The target is an ApeI dehydratase-like domain-containing protein from Francisella: MNKHLKINNIQNIDDCCVLVSAQVLHECDFFKGHFQERAILPGIAQVDFVINLASQIFGINKLSFGNIPQVKFKKVILPNDDIEIKITNNNNTITFEISVNNQVASQGKIKYE

The starting antibody Fv, with heavy (H:) and light (L:) chains each numbered sequentially: VH: QVQLQESGPGLVKPSETLSLTCTVSGFSLRLRGNHWVRQAPGKGLEWLGVIISPDLSFYNTPFTSRLTISVDTSKNQFSLKLSSVTAADTAVYYCARERHAAFAHWGQGTLVTVSS VL: EIVLTQSPDFQSVTPKEKVTITCRASQSVSTLLHWYQQKPDQSPKLLIKHSSTLLSGIPSRFSGSGSGTDFTLTINSLEAEDAATYYCQQSYIQPLTFGQGTKLEIK

Predicted complex (target, then binder):
Amino acid sequence: MNKHLKINNIQNIDDCCVLVSAQVLHECDFFKGHFQERAILPGIAQVDFVINLASQIFGINKLSFGNIPQVKFKKVILPNDDIEIKITNNNNTITFEISVNNQVASQGKIKYE
Amino acid sequence: QVQLQESGPGLVKPSETLSLTCTVSGFSLRLRGNHWVRQAPGKGLEWLGVIISPDLSFYNTPFTSRLTISVDTSKNQFSLKLSSVTAADTAVYYCARERHAAFAHWGQGTLVTVSS
Amino acid sequence: EIVLTQSPDFQSVTPKEKVTITCRASQSVSTLLHWYQQKPDQSPKLLIKHSSTLLSGIPSRFSGSGSGTDFTLTINSLEAEDAATYYCQQSYIQPLTFGQGTKLEIK
């Protein structure tokens, strides 16, 4: 987590929902082998961020995330981008939305058990 | 209804550690989004930090070397330790719980005086 | 760090009159600006969250508005029990910060 994101704030919206404000670090391992100016944060990295944050914030066992996530990717995320990650934990399902400059970049659902 | 109550010594000597506990009662499914805020006599409110999970907390910049916030979920408590105190740390200390990003629940506050 | 500057610092007000308190942020906080009332020897009480959302149990004479950097708390038809210090607070970026406070007194 600390190698990939700099966490700027975590807001407790309610018992089931948090908003994480962060910056994607250019040192992130997911950018290795790319020109930093042209690297794009891979979709699998975005899912990994959500799983790790949800596990840490909601106390979910990471091994419980064995299901294939349902994700839509709408906008690329670049190194050093400031992002907001909204994570909702309800009914054994993590719902998430990642935004850049108040525009949705990705959203999806990840069931866990 | 969530209720918060601060407890701890009201008098602390300079250079020692200020230690406070906030006990949470009523409806509570988790001990995250819990904050410490203080107010020096006659002054405004100052945010000290927040605990999100047992190993994830954030502190206001002046306090990063002296402040520890911790949680004990089995006791529904979270705690503050502020080391190397001076007279400037004399204040009323509040615990507060955020909901919808705002501090919806506050303890009654406890005055801590740093004096010889 | 986001500095919140309230205006006025201090105001003496006649009952039944309208009171306006402003809060200016040094950079945008979107709508993540909240208002608290604090009476002497009491803890702060949340009045308004997210710039304009009135908390349950708070009298309707209180209202809030604004976004970005400029925010306003309004008390329509001031009551004697509204004598207190009022604080704005942003939750947009850590560290979380409060305004310096506005003390209202009754004439």

All structures and outcomes here are computed predictions, without experimental confirmation.

H:His100 hydrogen-bonds to the backbone of target Asn12 and Ile13; L:Gln94 contacts target Asn8 and hydrogen-bonds to Asn9. Is binding weaker or stronger with H:H100E and L:Q94I?

Result: Predicted weaker, with no reliable pose. Glutamate may be repelled by target Asp14 and Asp15, and isoleucine's side chain cannot hydrogen-bond.

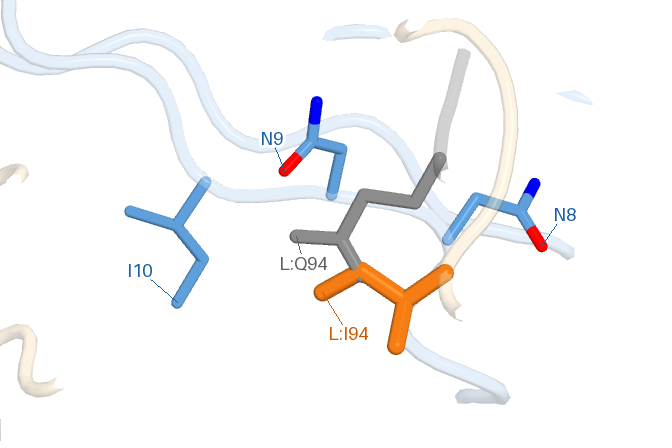
L:Q94I beside target Asn8, Asn9 and Ile10, with the old side chain gray, the new orange and the target blue. Dashes in these pictures mark polar contacts in a single prediction; the text follows the consensus of the predictions, so the two can differ.

H:Phe58 rests against target Ile7 and Ile10; H:Arg99 grazes target Asn12 and Ile13. Do H:F58L and H:R99K make a better binder?

Result: No, predicted worse. The pose is uncertain, but leucine may cover the isoleucines less fully than an aromatic ring.

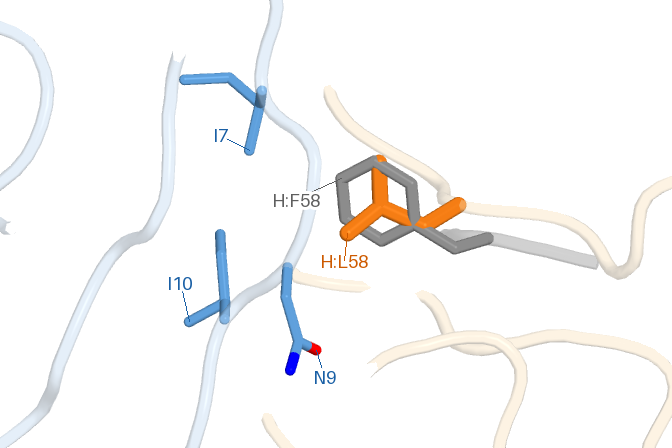
H:F58L beside target Ile7, Asn9 and Ile10.

H:R30L removes a salt bridge to target Asp15, and H:F58V replaces the ring on target Ile7 and Ile10. Is binding preserved, improved or reduced?

Result: Greatly reduced in the prediction, with no dependable placement. Lost charge pairing and shorter hydrophobic reach could both contribute.

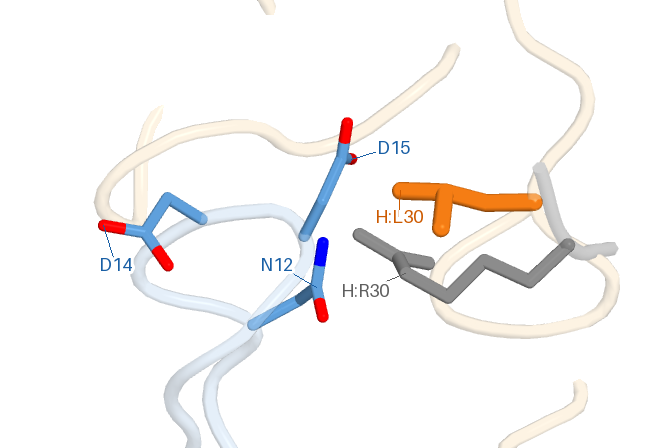
H:R30L, overlaid on the earlier pose, with target Asn12, Asp14 and Asp15.

H:Ala101 contacts target Gln11, and the L:Ser91 backbone hydrogen-bonds to target Asn9. Does H:A101T with L:S91G outperform the working design, still the starting sequence?

Result: It is predicted to underperform. Its contacts are unresolved; threonine might crowd the interface, or glycine loosen its loop.

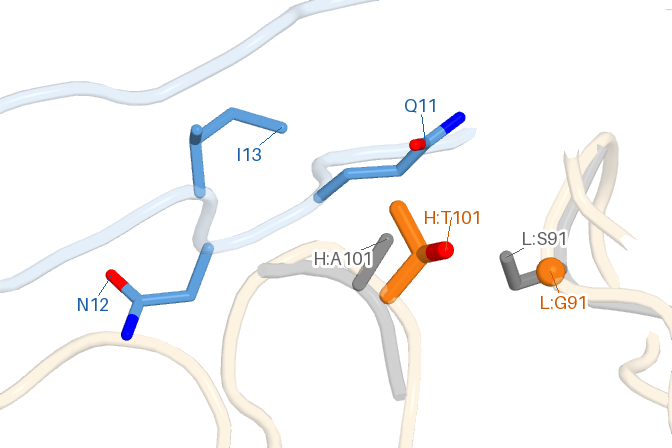
H:A101T and L:S91G, overlaid on the earlier pose, with target Gln11, Asn12 and Ile13.

H:Phe27 makes no consistent target contact, while H:Arg99 brushes target Asn12 and Ile13. What is the outcome of H:F27N with H:R99Y?

Result: Impaired binding is predicted, without a settled pose. The original contacts do not explain this, though phenylalanine may support its own loop.

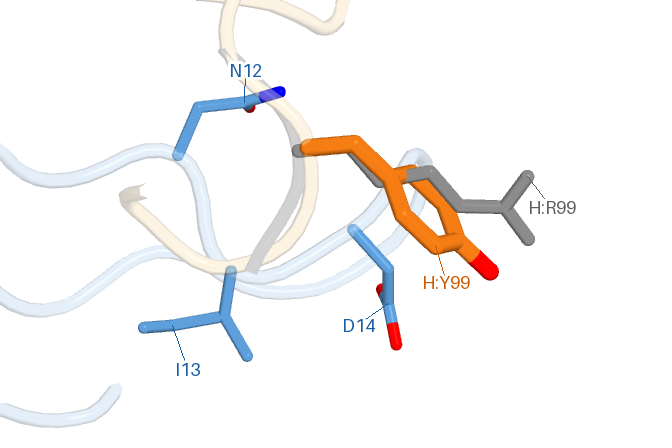
H:R99Y, overlaid on the earlier pose, with target Asn12, Ile13 and Asp14.

H:R30N and H:F58L replace the arginine paired with target Asp15 and the ring against target Ile7 and Ile10. Weaker or stronger?

Result: Predicted weaker, and the binder's position is unclear. Every variant replacing H:Phe58 fares worse, suggesting the ring matters, although none changes it alone.

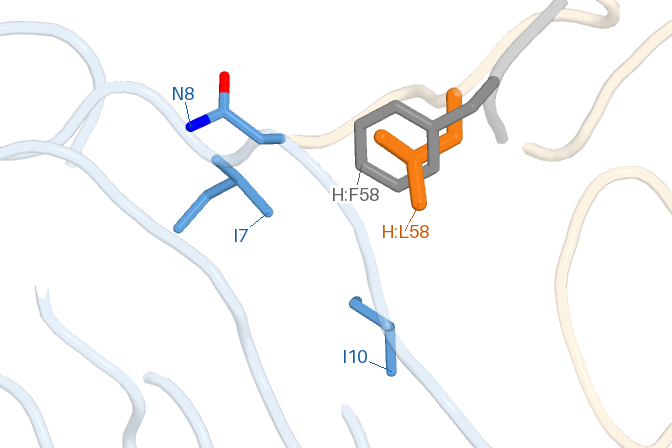
H:F58L beside target Ile7, Asn8 and Ile10.

H:Arg30 pairs with target Asp15, and L:Ile93 skims target Asn9. Is the variant with H:R30K and L:I93L the better binder?

Result: No, predicted comparable, so neither change is kept. Lysine scarcely reaches Asp15, but H:Ser28 now hydrogen-bonds to it. L:Leu93 meets target Asn8 and H:Leu56 meets target Ile10, perhaps helping offset the lost salt bridge.

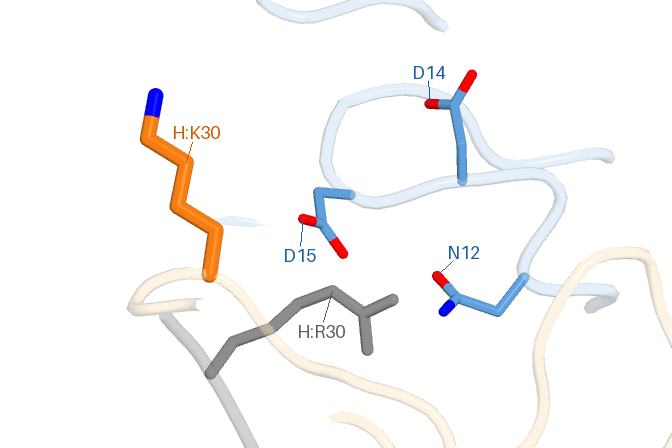
H:R30K beside target Asn12, Asp14 and Asp15.

H:Leu31 has no stable target contact; the L:Ser91 backbone hydrogen-bonds to target Asn9. Is binding preserved, improved or reduced following H:L31G and L:S91T?

Result: Predicted improved, and both changes enter the working design. The pose shifts: H:Gly31 lightly touches target residues Gln56 to Gly59, and the L:Thr91 backbone bonds to target Asn12. H:Arg32 gains a backbone hydrogen bond with target Ile57 and H:Ser53 bonds to target Gln56, while some contacts with target Ile10, Asn12 and Phe58 disappear. Removing leucine may let the loop approach the target helix, though threonine could also contribute.

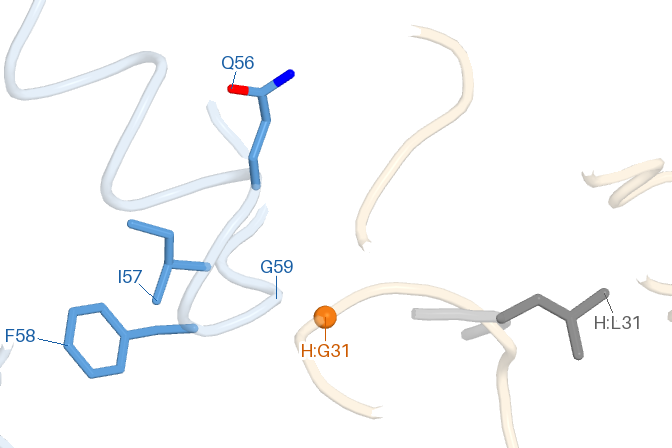
H:L31G, with the old binder overlaid on the new pose, beside target Gln56, Ile57, Phe58 and Gly59.

H:Leu56 now lies against target Ile7 and Gln56. Does H:L56Y outperform the working design?

Result: It is predicted to underperform. Tyrosine contacts target Ile7 and Ile10, but H:Phe58 loses both, and H:Arg32 loses its bond to target Asn12. The larger side chain probably displaces the neighboring ring.

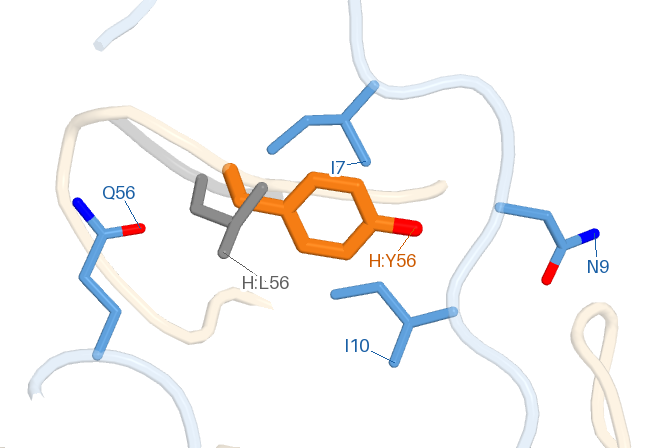
H:L56Y beside target Ile7, Asn9, Ile10 and Gln56.

L:Gln94 now hydrogen-bonds to target Asn9 through its backbone. How does L:Q94Y affect binding?

Result: Greatly improved binding is predicted, and the change is kept. Tyrosine retains the backbone bond and adds packing against Asn9, although H:Phe58 leaves target Ile7. The broad ring likely supplies contact surface that glutamine lacks.

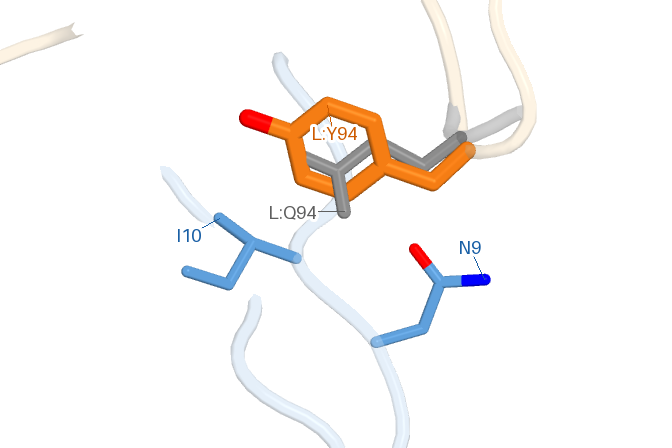
L:Q94Y beside target Asn9 and Ile10.

H:Ala101 grazes target Asn12. L:Tyr92 lies against target Gln11, hydrogen-bonds to it and pairs backbones with Asn12. Weaker or stronger with H:A101L and L:Y92R?

Result: Predicted stronger; both changes carry forward. Leucine packs against Asn12, while arginine keeps tyrosine's contacts and adds a bond to the Asn12 backbone. L:Tyr94 stops packing against target Asn9. A closer hold on Asn12, through either change, plausibly explains the gain.

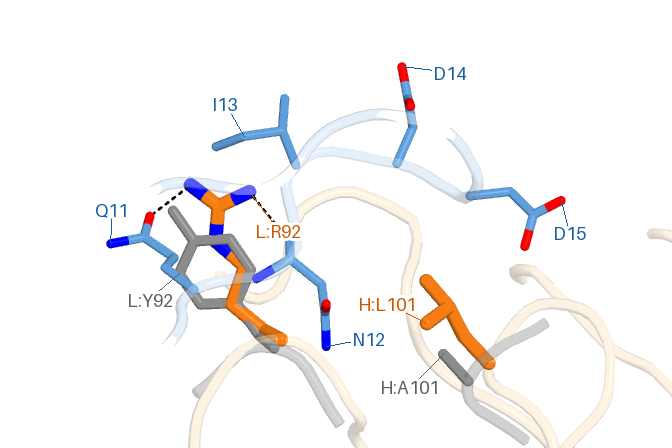
L:Y92R and H:A101L beside target residues Gln11 to Asp15.

H:Arg30 now rests on target Gly59; H:His100 touches and hydrogen-bonds to target Asp15. Do H:R30N and H:H100R make a better binder?

Result: No, predicted comparable; the working design stands. H:Arg100 forms a salt bridge with Asp15, while H:Asn30 hardly reaches Gly59. The effects may cancel, or both may be small.

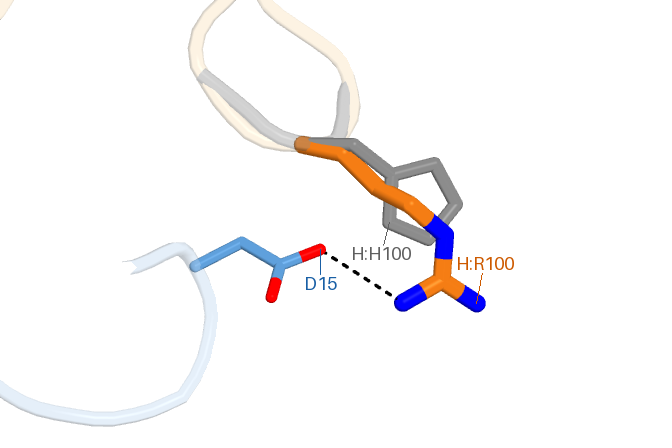
H:H100R beside target Asp15.

H:Arg30 contacts target Gly59, and L:Arg92 hydrogen-bonds to target Gln11 and Asn12. Is binding preserved, improved or reduced following H:R30N and L:R92K?

Result: Predicted preserved; neither change is adopted. Asparagine only brushes Gly59, and lysine loses the Gln11 hydrogen bond while keeping the other contacts. Both diminished interactions appear dispensable.

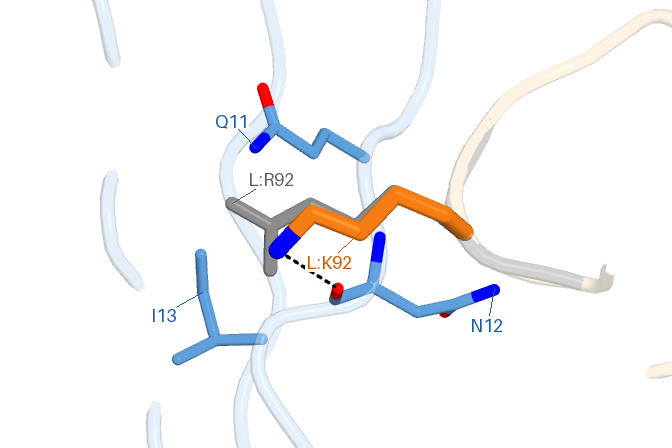
L:R92K beside target Gln11, Asn12 and Ile13.

H:Ser53 hydrogen-bonds to target Gln56, and H:Leu56 packs against target Ile7 and Gln56. Does H:S53D with H:L56N outperform the working design?

Result: It is predicted to fall far short. Aspartate touches Gln56 without hydrogen-bonding, and asparagine retains only Ile7. H:Asp55 also loses its bond to Gln56, and H:Arg32 its bonds to target Asp15 and Ile57. Extra charge near H:Asp55, or lost hydrophobic packing, may unsettle both loops.

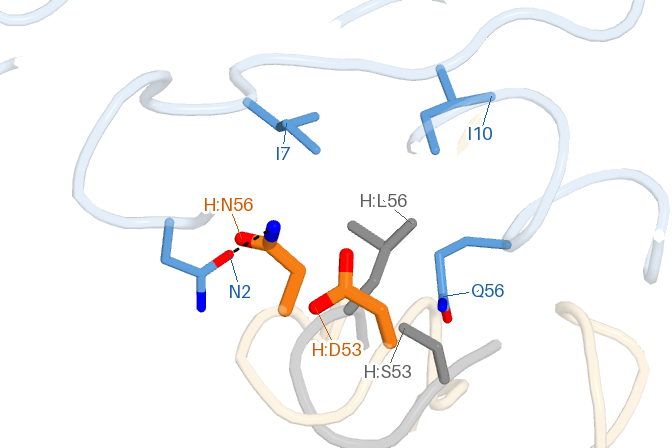
H:L56N and H:S53D beside target Asn2, Ile7, Ile10 and Gln56.

H:Ile52 lightly contacts target Ile10, Gln56 and Ile57; L:Leu32 sits against target Asn12. What is the outcome of H:I52E with L:L32H?

Result: Severely impaired binding is predicted. Glutamate keeps the light contacts, histidine bonds to the backbone of target Asn12 and Ile13, and H:Phe58 regains target Ile7, but H:Arg32 loses its bond to target Asp15. Placing a charge among isoleucines may cost more than the new contacts repay.

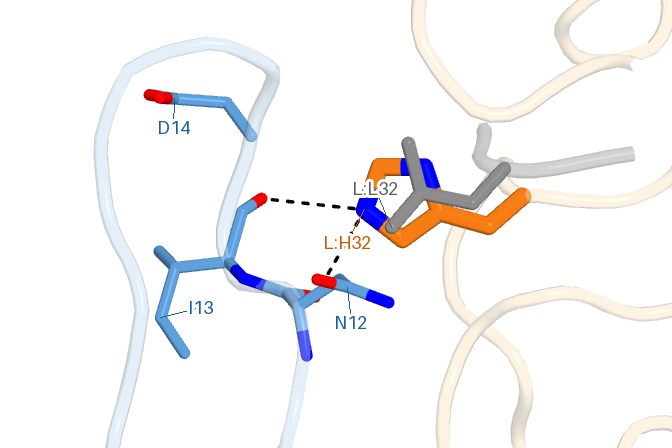
L:L32H beside target Asn12, Ile13 and Asp14.

The best design carries H:L31G, H:A101L, L:S91T, L:Y92R and L:Q94Y, and is predicted to bind far better than the start: VH: QVQLQESGPGLVKPSETLSLTCTVSGFSLRGRGNHWVRQAPGKGLEWLGVIISPDLSFYNTPFTSRLTISVDTSKNQFSLKLSSVTAADTAVYYCARERHLAFAHWGQGTLVTVSS VL: EIVLTQSPDFQSVTPKEKVTITCRASQSVSTLLHWYQQKPDQSPKLLIKHSSTLLSGIPSRFSGSGSGTDFTLTINSLEAEDAATYYCQQTRIYPLTFGQGTKLEIK

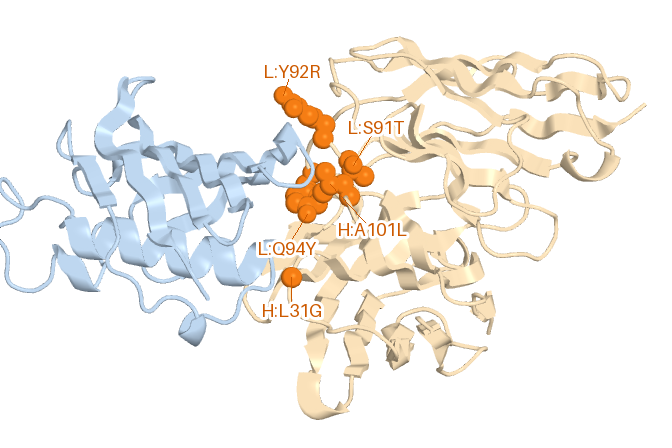
The final complex, with the target pale blue, the binder pale orange and changed side chains as orange spheres.

The predictions favor a binder that holds both the target strand around Asn9 to Asn12 and the helix at Gln56 and Ile57. Along the strand, they favor backbone hydrogen bonds from L:Thr91, L:Arg92 and L:Tyr94, reinforced by packing. Tyrosine at L:94 is the only gain traced to a single change. Leucine at H:101 and a long, basic side chain at L:92 are supported jointly.

Toward the helix, they favor glycine at H:31 (tested together with L:Thr91), hydrogen bonding from H:Arg32 and a small, neutral H:Ser53, and hydrophobic H:Ile52, H:Leu56 and H:Phe58 near the target's isoleucines. In this pose, H:30 tolerates asparagine, and H:100 can meet target Asp15 with histidine or arginine.

They disfavor tyrosine at H:56 and, on evidence from paired changes, asparagine there, smaller side chains at H:58, and acidic ones at H:52, H:53 or H:100.